The target is the FlgD/Vpr Ig-like domain-containing protein from the bacterial division TA06, and the sequence shown may be one domain of it. The binder is an antibody Fv, a heavy-chain variable domain paired with a light-chain one. Residues are numbered sequentially along each chain as shown, not by an antibody scheme.

Target sequence: MLLTPKTYFLGQNKPNPFQMTTSISYALPHGSRVTLGVYNIVGQLVRTVVDEWQPANVYSVAWDGRDEHGREVASGVYIYRLETEDFTATRKMVTLK

Starting design, heavy chain then light chain: VH: EVQLQQSGPVLVKPGASVKISCKASGYDVENYLIHWVRQSNGKSLEWIGRIALIDGKASYKHNFKDKASLTVDKSSSTAYMELHSLTSEDSAVYYCARLADGYWGQGTTLTVSS VL: QAVVTQESALTTSPGETVTLTCRSSTGAVTEYNNANWVQEKPDHLFTGLIAGDFRRAPGVPARFSGSLIGDKAALTITGAQTEDEAIYFCALRYDFVSVFGGGTKLTVL

In silico complex, binder last:
């Protein structure tokens, strides 16, 4: 089987919990505009990690635990959300300081 | 296999609010977006917004953000659109759809009449 | 606000190839616009035909294909059939908002 994924997938971040950085993996079966955002538990956007068109593939992206202004976020639970034109998924991650 | 079953036609007076339902069935429905579209006299289609059943996060076209409120009931696999402050210009057939898969609901006719 | 423009009407004959187009007021249509094509048959029967990245929706006959031609999105029906007489809408994505065109009435005589 080729590297082109058959389905969408959003992976659990690794490491989790994390102190400094974590990696988030996902798969796209079709070319799509992709948004991957990090949110706090009340649903406020903390960081946009991906916002671009991407071809079908498997991806791995890093989050450094910083908000849009470069400031370290507080220890706690954060939610990351993958969204394309026809798919969305969320998972939780934990950062400890 | 995939079905989107909408609530029946509605007749209301100007100024009212209405809530239209869209029950999704089949498989793999929670992670896919439900889009809302309307067709007015003059045959144009207007995209209103979209929402995911799994988390209830919605996005709206700018001119509909104060007109429409999208919600979901994950336990019943049902998406809802509430329309506010209705005028006769809101009379249309309203559809829910999974655009990427090509599945459309049967439509809900809304008539706003004095 | 973006305006999406389609031919108002086209006529073809069974067996012929016909191409419908979809133009954006903001510039050339690209794959970033995720052109979607939807068919409306009588009694408001809507069926999606082509999704973003030009993929054909499940169950849609192979005679329907999507592409970019010049600055426009295109729906091509190769070997039109009488049951293809319908209204065809395109939708273009701008960020996470979609805008529909006015629709093309295709007549097959």
């Amino acid at each position: 089987m080729l590297l082109t994924p058959k389905t969408y997938f959003l992976g659990q971040n690794k490491p989790n919990p994390f102190q400094m950085t974590t990696s988030i993996s996902y798969a796209l079966p079709h070319g799509s505009r992709v948004t991957l955002g990090v949110y706090n538990i009340v649903g406020q956007l903390v960081r946009t990690v991906v916002d671009e068109w991407q071809p079908a593939n498997v991806y791995s992206v890093a989050w450094d635990g910083r908000d849009e202004h470069g400031r370290e976020v507080a220890s706690g639970v954060y939610i990351y959300r993958l969204e394309t034109e026809d798919f969305t998924a969320t998972r939780k991650m934990v950062t400890l300081k | 296999e995939v079905q989107l079953q909408q609530s029946g036609p509605v007749l209301v007076k100007p100024g009212a609010s209405v809530k239209i339902s869209c029950k999704a069935s089949g498989y793999d429905v929670e992670n896919y977006l439900i889009h809302w579209v309307r067709q007015s006299n003059g045959k144009s289609l207007e995209w209103i917004g979209r929402i995911a059943l799994i988390d209830g996060k919605a996005s709206y076209k700018h001119n509909f953000k104060d007109k429409a409120s999208l919600t979901v009931d994950k336990s019943s696999s049902t998406a809802y659109m509430e329309l506010h402050s209705l005028t006769s210009e809101d009379s249309a057939v309203y559809y829910c759809a999974r655009l990427a898969d090509g599945y459309w609901g049967q439509g809900t006719t809304l008539t706003v009449s004095s | 606000q973006a305006v999406v423009t389609q031919e108002s009407a086209l006529t073809t004959s069974p067996g012929e190839t016909v191409t419908l187009t979809c133009r954006s007021s903001t510039g050339a249509v690209t794959e970033y616009n995720n052109a979607n094509w939807v068919q409306e048959k009588p009694d408001h029967l809507f069926t999606g035909l082509i999704a973003g990245d030009f993929r054909r929706a499940p169950g849609v006959p192979a005679r329907f294909s999507g592409s970019l031609i010049g600055d426009k999105a295109a729906l091509t029906i190769t070997g039109a059939q009488t049951e293809d007489e319908a209204i065809y809408f395109c939708a273009l994505r701008y960020d996470f908002v979609s805008v529909f065109g006015g629709g093309t009435k295709l007549t097959v005589l």

The starting design sits across strands and loops of the target, with the two chains dividing the surface between them. The heavy chain covers the stretch from R81 to T88. Its N31 holds the backbone of target T88 and lies on F87, Y32 and L33 rest around D86, and R50 and D55 form salt bridges with E83 and R81. The light chain takes the neighboring patch: E31 and Y32 lie against target W53, N34 hydrogen-bonds to E85, D53 and R55 work around G31, H30 and D86, and D95 pairs with R33. The target surface is therefore a mosaic of alternating charges, with two exposed aromatic residues, W53 and F87, set into it.

Both the structures and the outcomes described here are computed by a prediction model, not measured, and real binding may differ.

## Heavy-chain N31F

The first variant replaces N31, in CDR-H1. In the starting design this asparagine packs against target F87, shares a backbone-to-backbone hydrogen bond with T88, and uses its side chain for another hydrogen bond to the T88 backbone.

The calculation disfavors the replacement, so the starting design remains the best so far. The model gives no reliable placement for F31, so its new contacts can't be read. A likely factor is polarity: phenylalanine could stack on F87, but its side chain cannot make the hydrogen bond that asparagine's does.

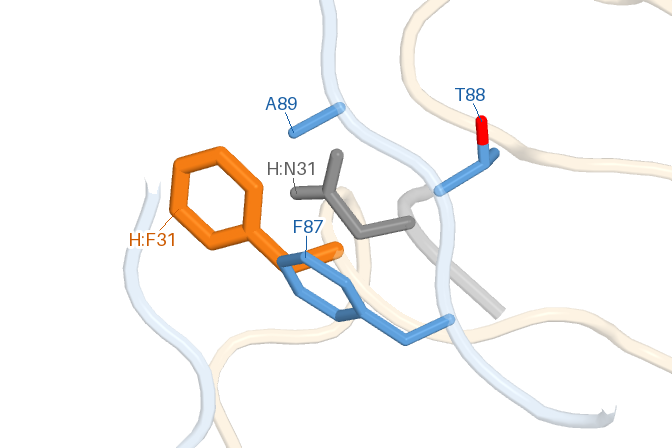
Close-up of heavy-chain N31F, with the old side chain in gray, the new one in orange, and target residues F87, T88 and A89 in blue. Here and below, any dashes link polar atoms that lie close in one sampled model; the description keeps to bonds found in a majority of the models.

## Heavy-chain D55L

D55 lies in CDR-H2, where its negative charge forms a salt bridge with target R81. This variant puts leucine there.

It is predicted to bind more weakly, and the starting design is kept. Again the modelled placement is too uncertain to describe new contacts. The simplest inference is that a neutral, greasy side chain leaves the positive charge of R81 without its partner.

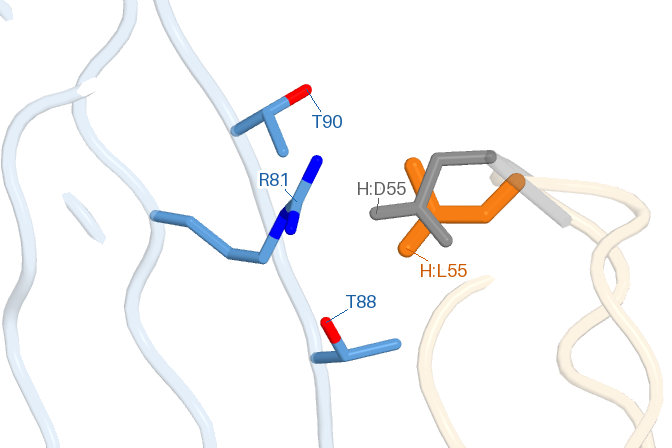
Close-up of heavy-chain D55L, with target residues R81, T88 and T90.

## Heavy-chain R50L

R50, also in CDR-H2, is the mirror image of D55: a positive side chain in a salt bridge with the negative E83 of the target. Leucine takes its place.

Predicted affinity decreases, and the starting design still stands. The model does not settle on a dependable pose for L50. Loss of charge is the probable reason here too, since leucine has nothing to offer an acidic residue.

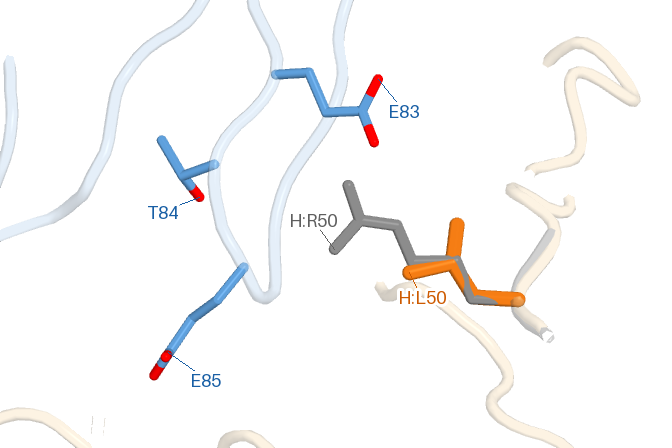
Close-up of heavy-chain R50L, the variant laid onto the earlier design's pose, with target residues E83, T84 and E85.

## Heavy-chain A52G

A52 is a small CDR-H2 residue that only grazes target T88. The replacement, glycine, removes its single methyl group.

The variant is computed to be unfavorable, and the best design so far does not change. With so slight a contact at stake and no trustworthy pose for G52, the contacts do not explain the result. Glycine's greater backbone flexibility may loosen the loop, but that is only a possibility.

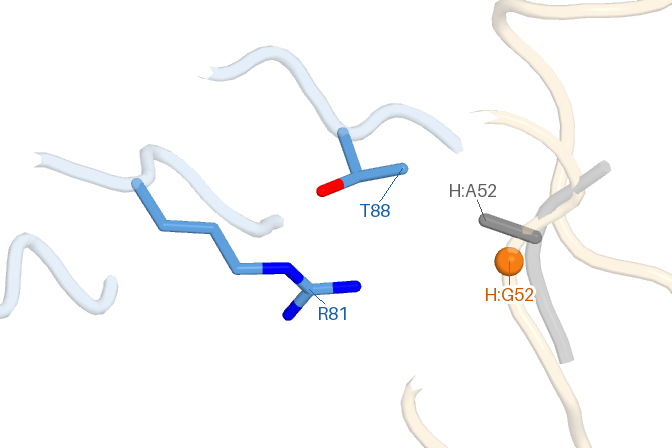
Close-up of heavy-chain A52G, the variant laid onto the earlier design's pose, with target residues R81 and T88.

## Light-chain Y32L

Attention moves to the light chain, where Y32 of CDR-L1 lies against target W53. Leucine replaces it.

The predicted effect is neutral, and the starting design is retained. L32 still covers W53 and also touches target R33. One nonpolar surface seems able to stand in for another against the tryptophan, with no evident benefit from the extra contact.

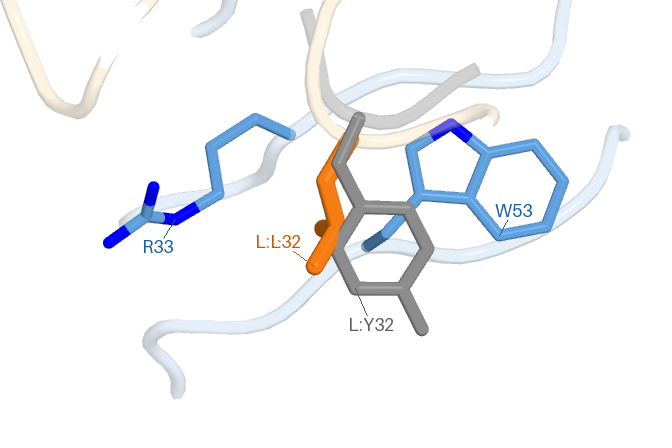
Close-up of light-chain Y32L, with target residues R33 and W53.

## Light-chain Y32K

The same tyrosine, still packed on W53 in the best design so far, is now replaced by lysine.

This variant is favored by the calculation and becomes the new best design. K32 keeps the contact with W53. Elsewhere, heavy-chain H35 gains a hydrogen bond to the backbone of target E85 and light-chain R93 gains a salt bridge with E85, while N34 gives up its packing there. Lysine's long carbon chain can cover the tryptophan, and its positive charge can sit well near an aromatic ring. That charge is a plausible advantage over both tyrosine and leucine.

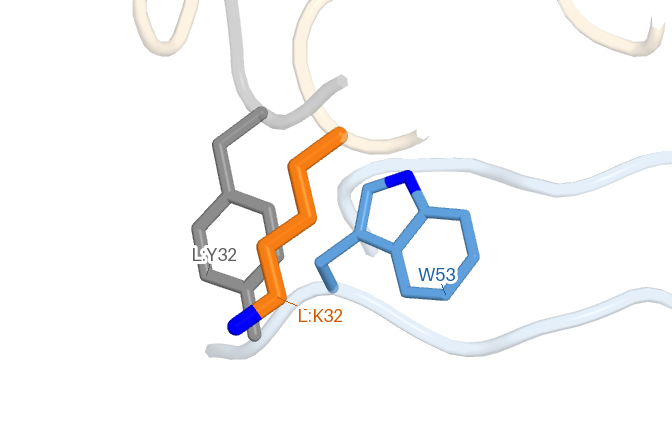
Close-up of light-chain Y32K, with target residue W53.

## Heavy-chain E30K

E30 sits at the edge of CDR-H1, just within reach of target T88. Lysine reverses its charge.

The calculation sees no real difference, so the design carrying light-chain K32 remains the best. K30 makes the same marginal approach to T88. A position this remote from any charged partner probably has little say in binding, whichever sign it carries.

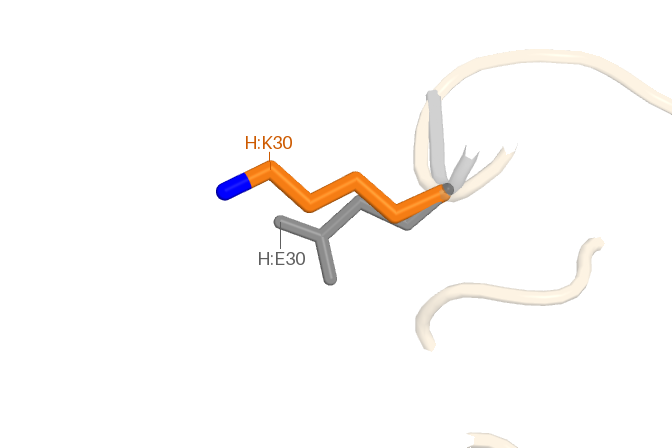
Close-up of heavy-chain E30K, with no target residue close enough to be drawn.

## Light-chain F96N

F96, in CDR-L3, packs against target R33. This variant replaces the aromatic ring with asparagine, which is smaller and polar.

Predicted affinity is essentially unchanged, and the best design so far is kept. N96 makes no steady contact with the target. Light-chain R55 gains a salt bridge with D86, while heavy-chain Y32 loses its contact with F87 and L33 loses its hold on D86. These gains and losses may roughly offset one another.

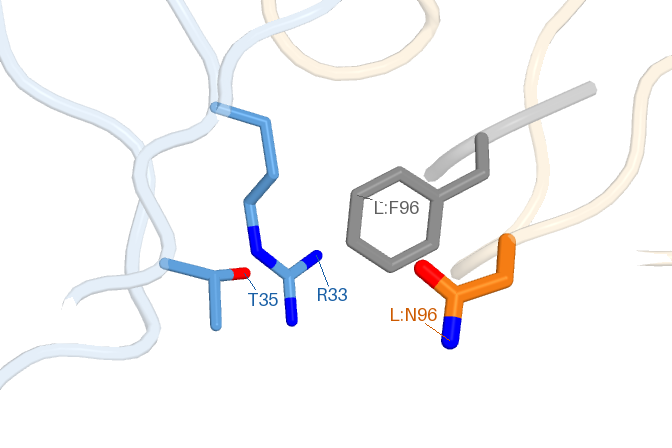
Close-up of light-chain F96N, with target residues R33 and T35.

## Light-chain E31L

E31 is the neighbor of K32 in CDR-L1 and also lies against target W53. Leucine replaces it.

The result is a tie, and the earlier design is carried on. L31 stays on W53, and although a few contacts shift elsewhere, including new hydrogen bonds from heavy-chain H35 and A100 to D86, the prediction does not reward them. The negative charge of E31 apparently adds little against an uncharged tryptophan.

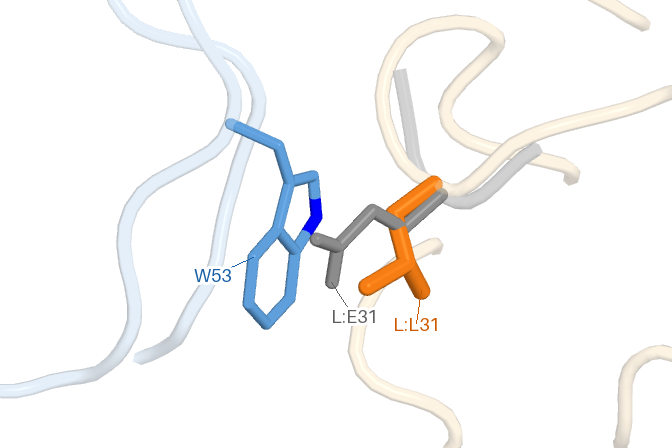
Close-up of light-chain E31L, the old binder laid onto the new pose, with target residue W53.

## Heavy-chain I54V

I54, at the tip of CDR-H2, comes only loosely near target T88 and T90. Valine is the same kind of side chain, one carbon shorter.

Predicted affinity increases by a large margin, making this the new best design. V54 now packs properly on T88, and heavy-chain N31 adds contacts with T88 and A89. Yet the salt bridges of R50 with E83 and of light-chain R93 with E85 disappear. The smaller side chain may fit better against the threonine, though the contacts alone hardly account for so large a gain.

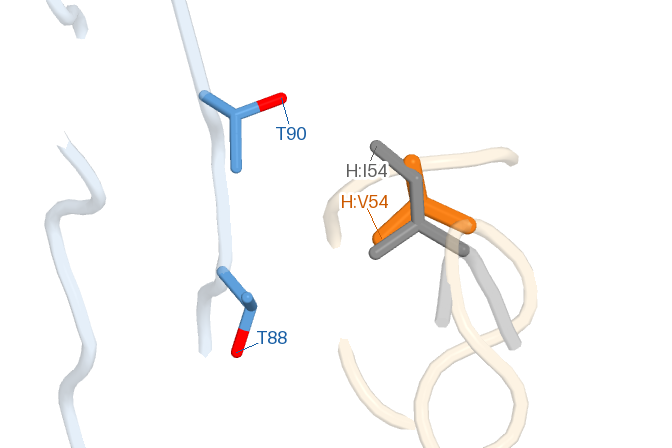
Close-up of heavy-chain I54V, with target residues T88 and T90.

## Heavy-chain L33A

L33 sits centrally in CDR-H1. In the best design so far it packs on target D86 and F87 and shares a backbone-to-backbone hydrogen bond with D86. Alanine trims it back.

This variant is predicted to bind more weakly and is set aside. A33 keeps the backbone hydrogen bond and the contact with D86, but no longer reaches F87. R50 regains its salt bridge with E83, which evidently does not compensate. The lost bulk over F87 is a reasonable explanation.

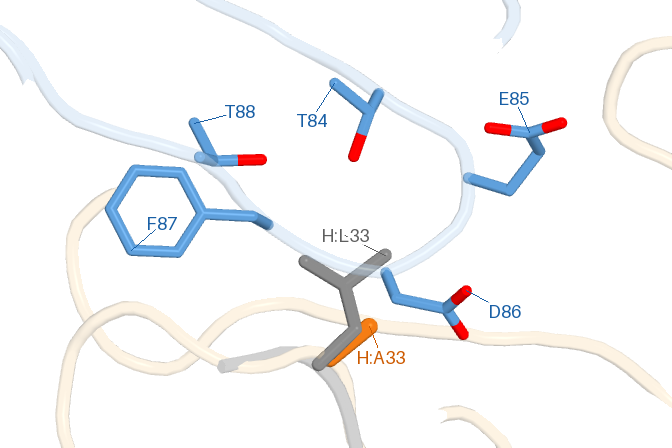
Close-up of heavy-chain L33A, with target residues T84, E85, D86, F87 and T88.

## Heavy-chain K57Q

K57, at the far end of CDR-H2, forms a salt bridge with target E83 in the best design so far. Glutamine is of similar length but carries no charge.

The calculation strongly disfavors it, and the design with V54 stays in place. Q57 turns to R81 with a hydrogen bond, and heavy-chain A100 loses its own hydrogen bond to H30. Giving up a positive charge beside an acidic residue is the likely cost.

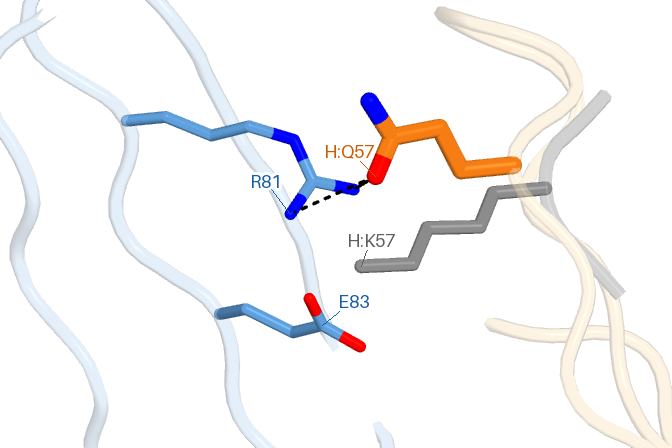
Close-up of heavy-chain K57Q, with target residues R81 and E83.

## Heavy-chain L33N

Position 33 returns, with the leucine still resting on D86 and F87 and bonded through its backbone to D86. This time the replacement is asparagine.

The predicted effect is positive, and this becomes the best design so far. N33 keeps all of those contacts and adds hydrogen bonds to T88 and to the backbones of T84 and E85. The whole pose shifts as well: R50 recovers its salt bridge with E83 and A52 packs on T88, while N31 loses its contacts with T88 and A89. A polar side chain that still covers F87 seems to suit this stretch better than leucine or the shorter alanine.

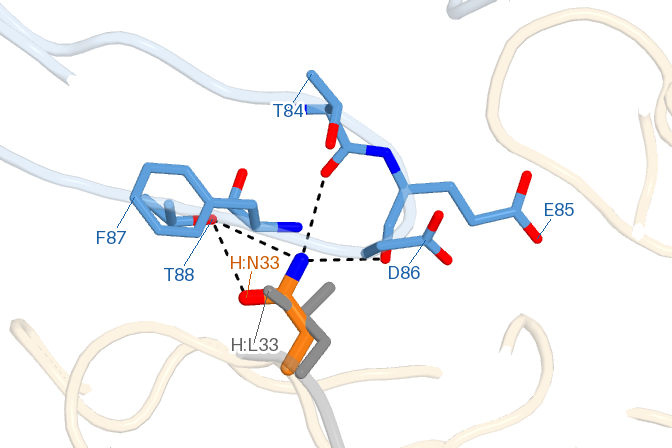
Close-up of heavy-chain L33N, with target residues T84, E85, D86, F87 and T88.

## Light-chain A35P

A35 closes CDR-L1 and has no steady contact with the target. Proline would stiffen the backbone there.

The variant is computed to be neither better nor worse, so the design with N33 is kept. P35 also stays clear of the target, and the one visible change is that light-chain D53 moves its hydrogen bond from H30 to the backbone of G31. With no direct contact before or after, a small effect is unsurprising.

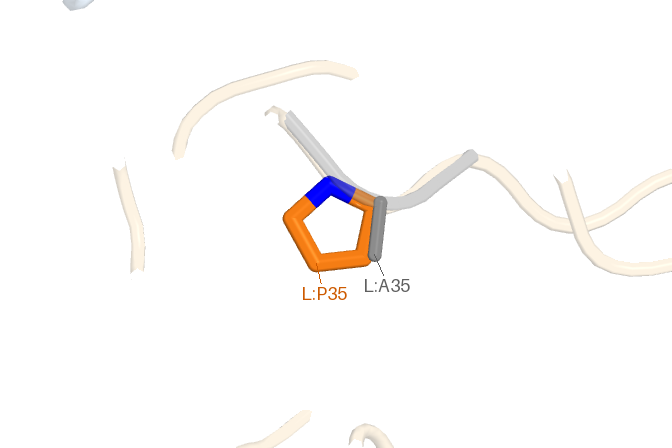
Close-up of light-chain A35P, with no target residue close enough to be drawn.

## Heavy-chain A100S

A100, in the short CDR-H3, packs on target D86. Serine adds a hydroxyl group.

Predicted affinity holds level, and the best design so far is not displaced. S100 forms hydrogen bonds to E85 and D86, and light-chain N34 gains one to W53. The new bonds may simply repay the cost of taking polar groups out of water.

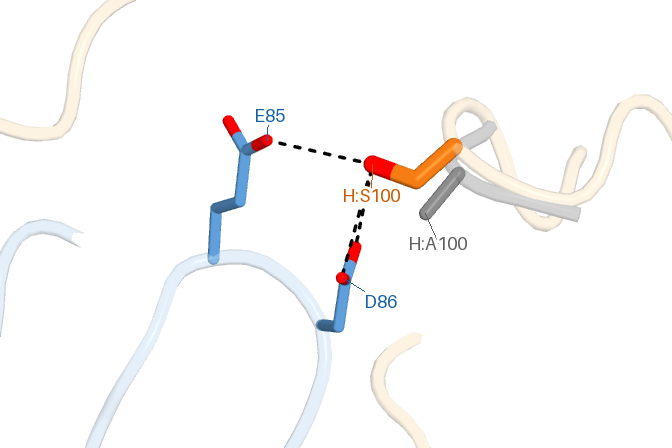
Close-up of heavy-chain A100S, with target residues E85 and D86.

## The final design

The overall best is the starting design with three replacements: light-chain Y32K, heavy-chain I54V and heavy-chain L33N. It is predicted to bind far more tightly than the starting design.

Final design, heavy chain then light chain: VH: EVQLQQSGPVLVKPGASVKISCKASGYDVENYNIHWVRQSNGKSLEWIGRIALVDGKASYKHNFKDKASLTVDKSSSTAYMELHSLTSEDSAVYYCARLADGYWGQGTTLTVSS VL: QAVVTQESALTTSPGETVTLTCRSSTGAVTEKNNANWVQEKPDHLFTGLIAGDFRRAPGVPARFSGSLIGDKAALTITGAQTEDEAIYFCALRYDFVSVFGGGTKLTVL

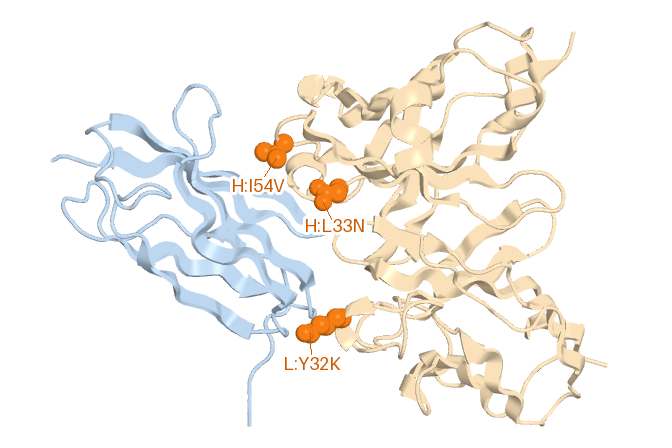
The whole final complex, with the target in pale blue, the binder in pale orange, and the side chains that differ from the start as orange spheres.

## What this target wants from a binder

The predictions favor a heavy chain that follows the target from R81 to T88 with matched polarity. At position 33, they favor a polar side chain long enough to cover F87 while hydrogen-bonding to the surrounding backbone; asparagine does this, and alanine falls short. At 31, asparagine is preferred to phenylalanine.

CDR-H2 calls for charge and close fit. An acid at 55 suits R81, and basic residues at 50 and 57 suit the acidic E83. The R50 salt bridge comes and goes among the better designs, and K57 ends up beside R81, so the exact pairings are less certain than the preference for keeping these charges. Valine at 54 is favored over isoleucine against T88, and alanine at 52 over glycine, for reasons the contacts leave partly open.

On the light chain, position 32 faces W53, where lysine is favored over tyrosine or leucine. Light-chain D95 pairs with R33 and R93 with E85, but neither was varied, so their importance is inferred from contacts alone. The replacements tried at light-chain 31, 35 and 96 and at heavy-chain 30 and 100 change little, which suggests some freedom there.

What to avoid, on these predictions, is neutralizing the charged CDR-H2 residues, placing a bulky aromatic at heavy-chain 31, or trimming heavy-chain 33 until it no longer reaches F87. Extra contacts are not a goal in themselves: several variants gain them with no predicted benefit.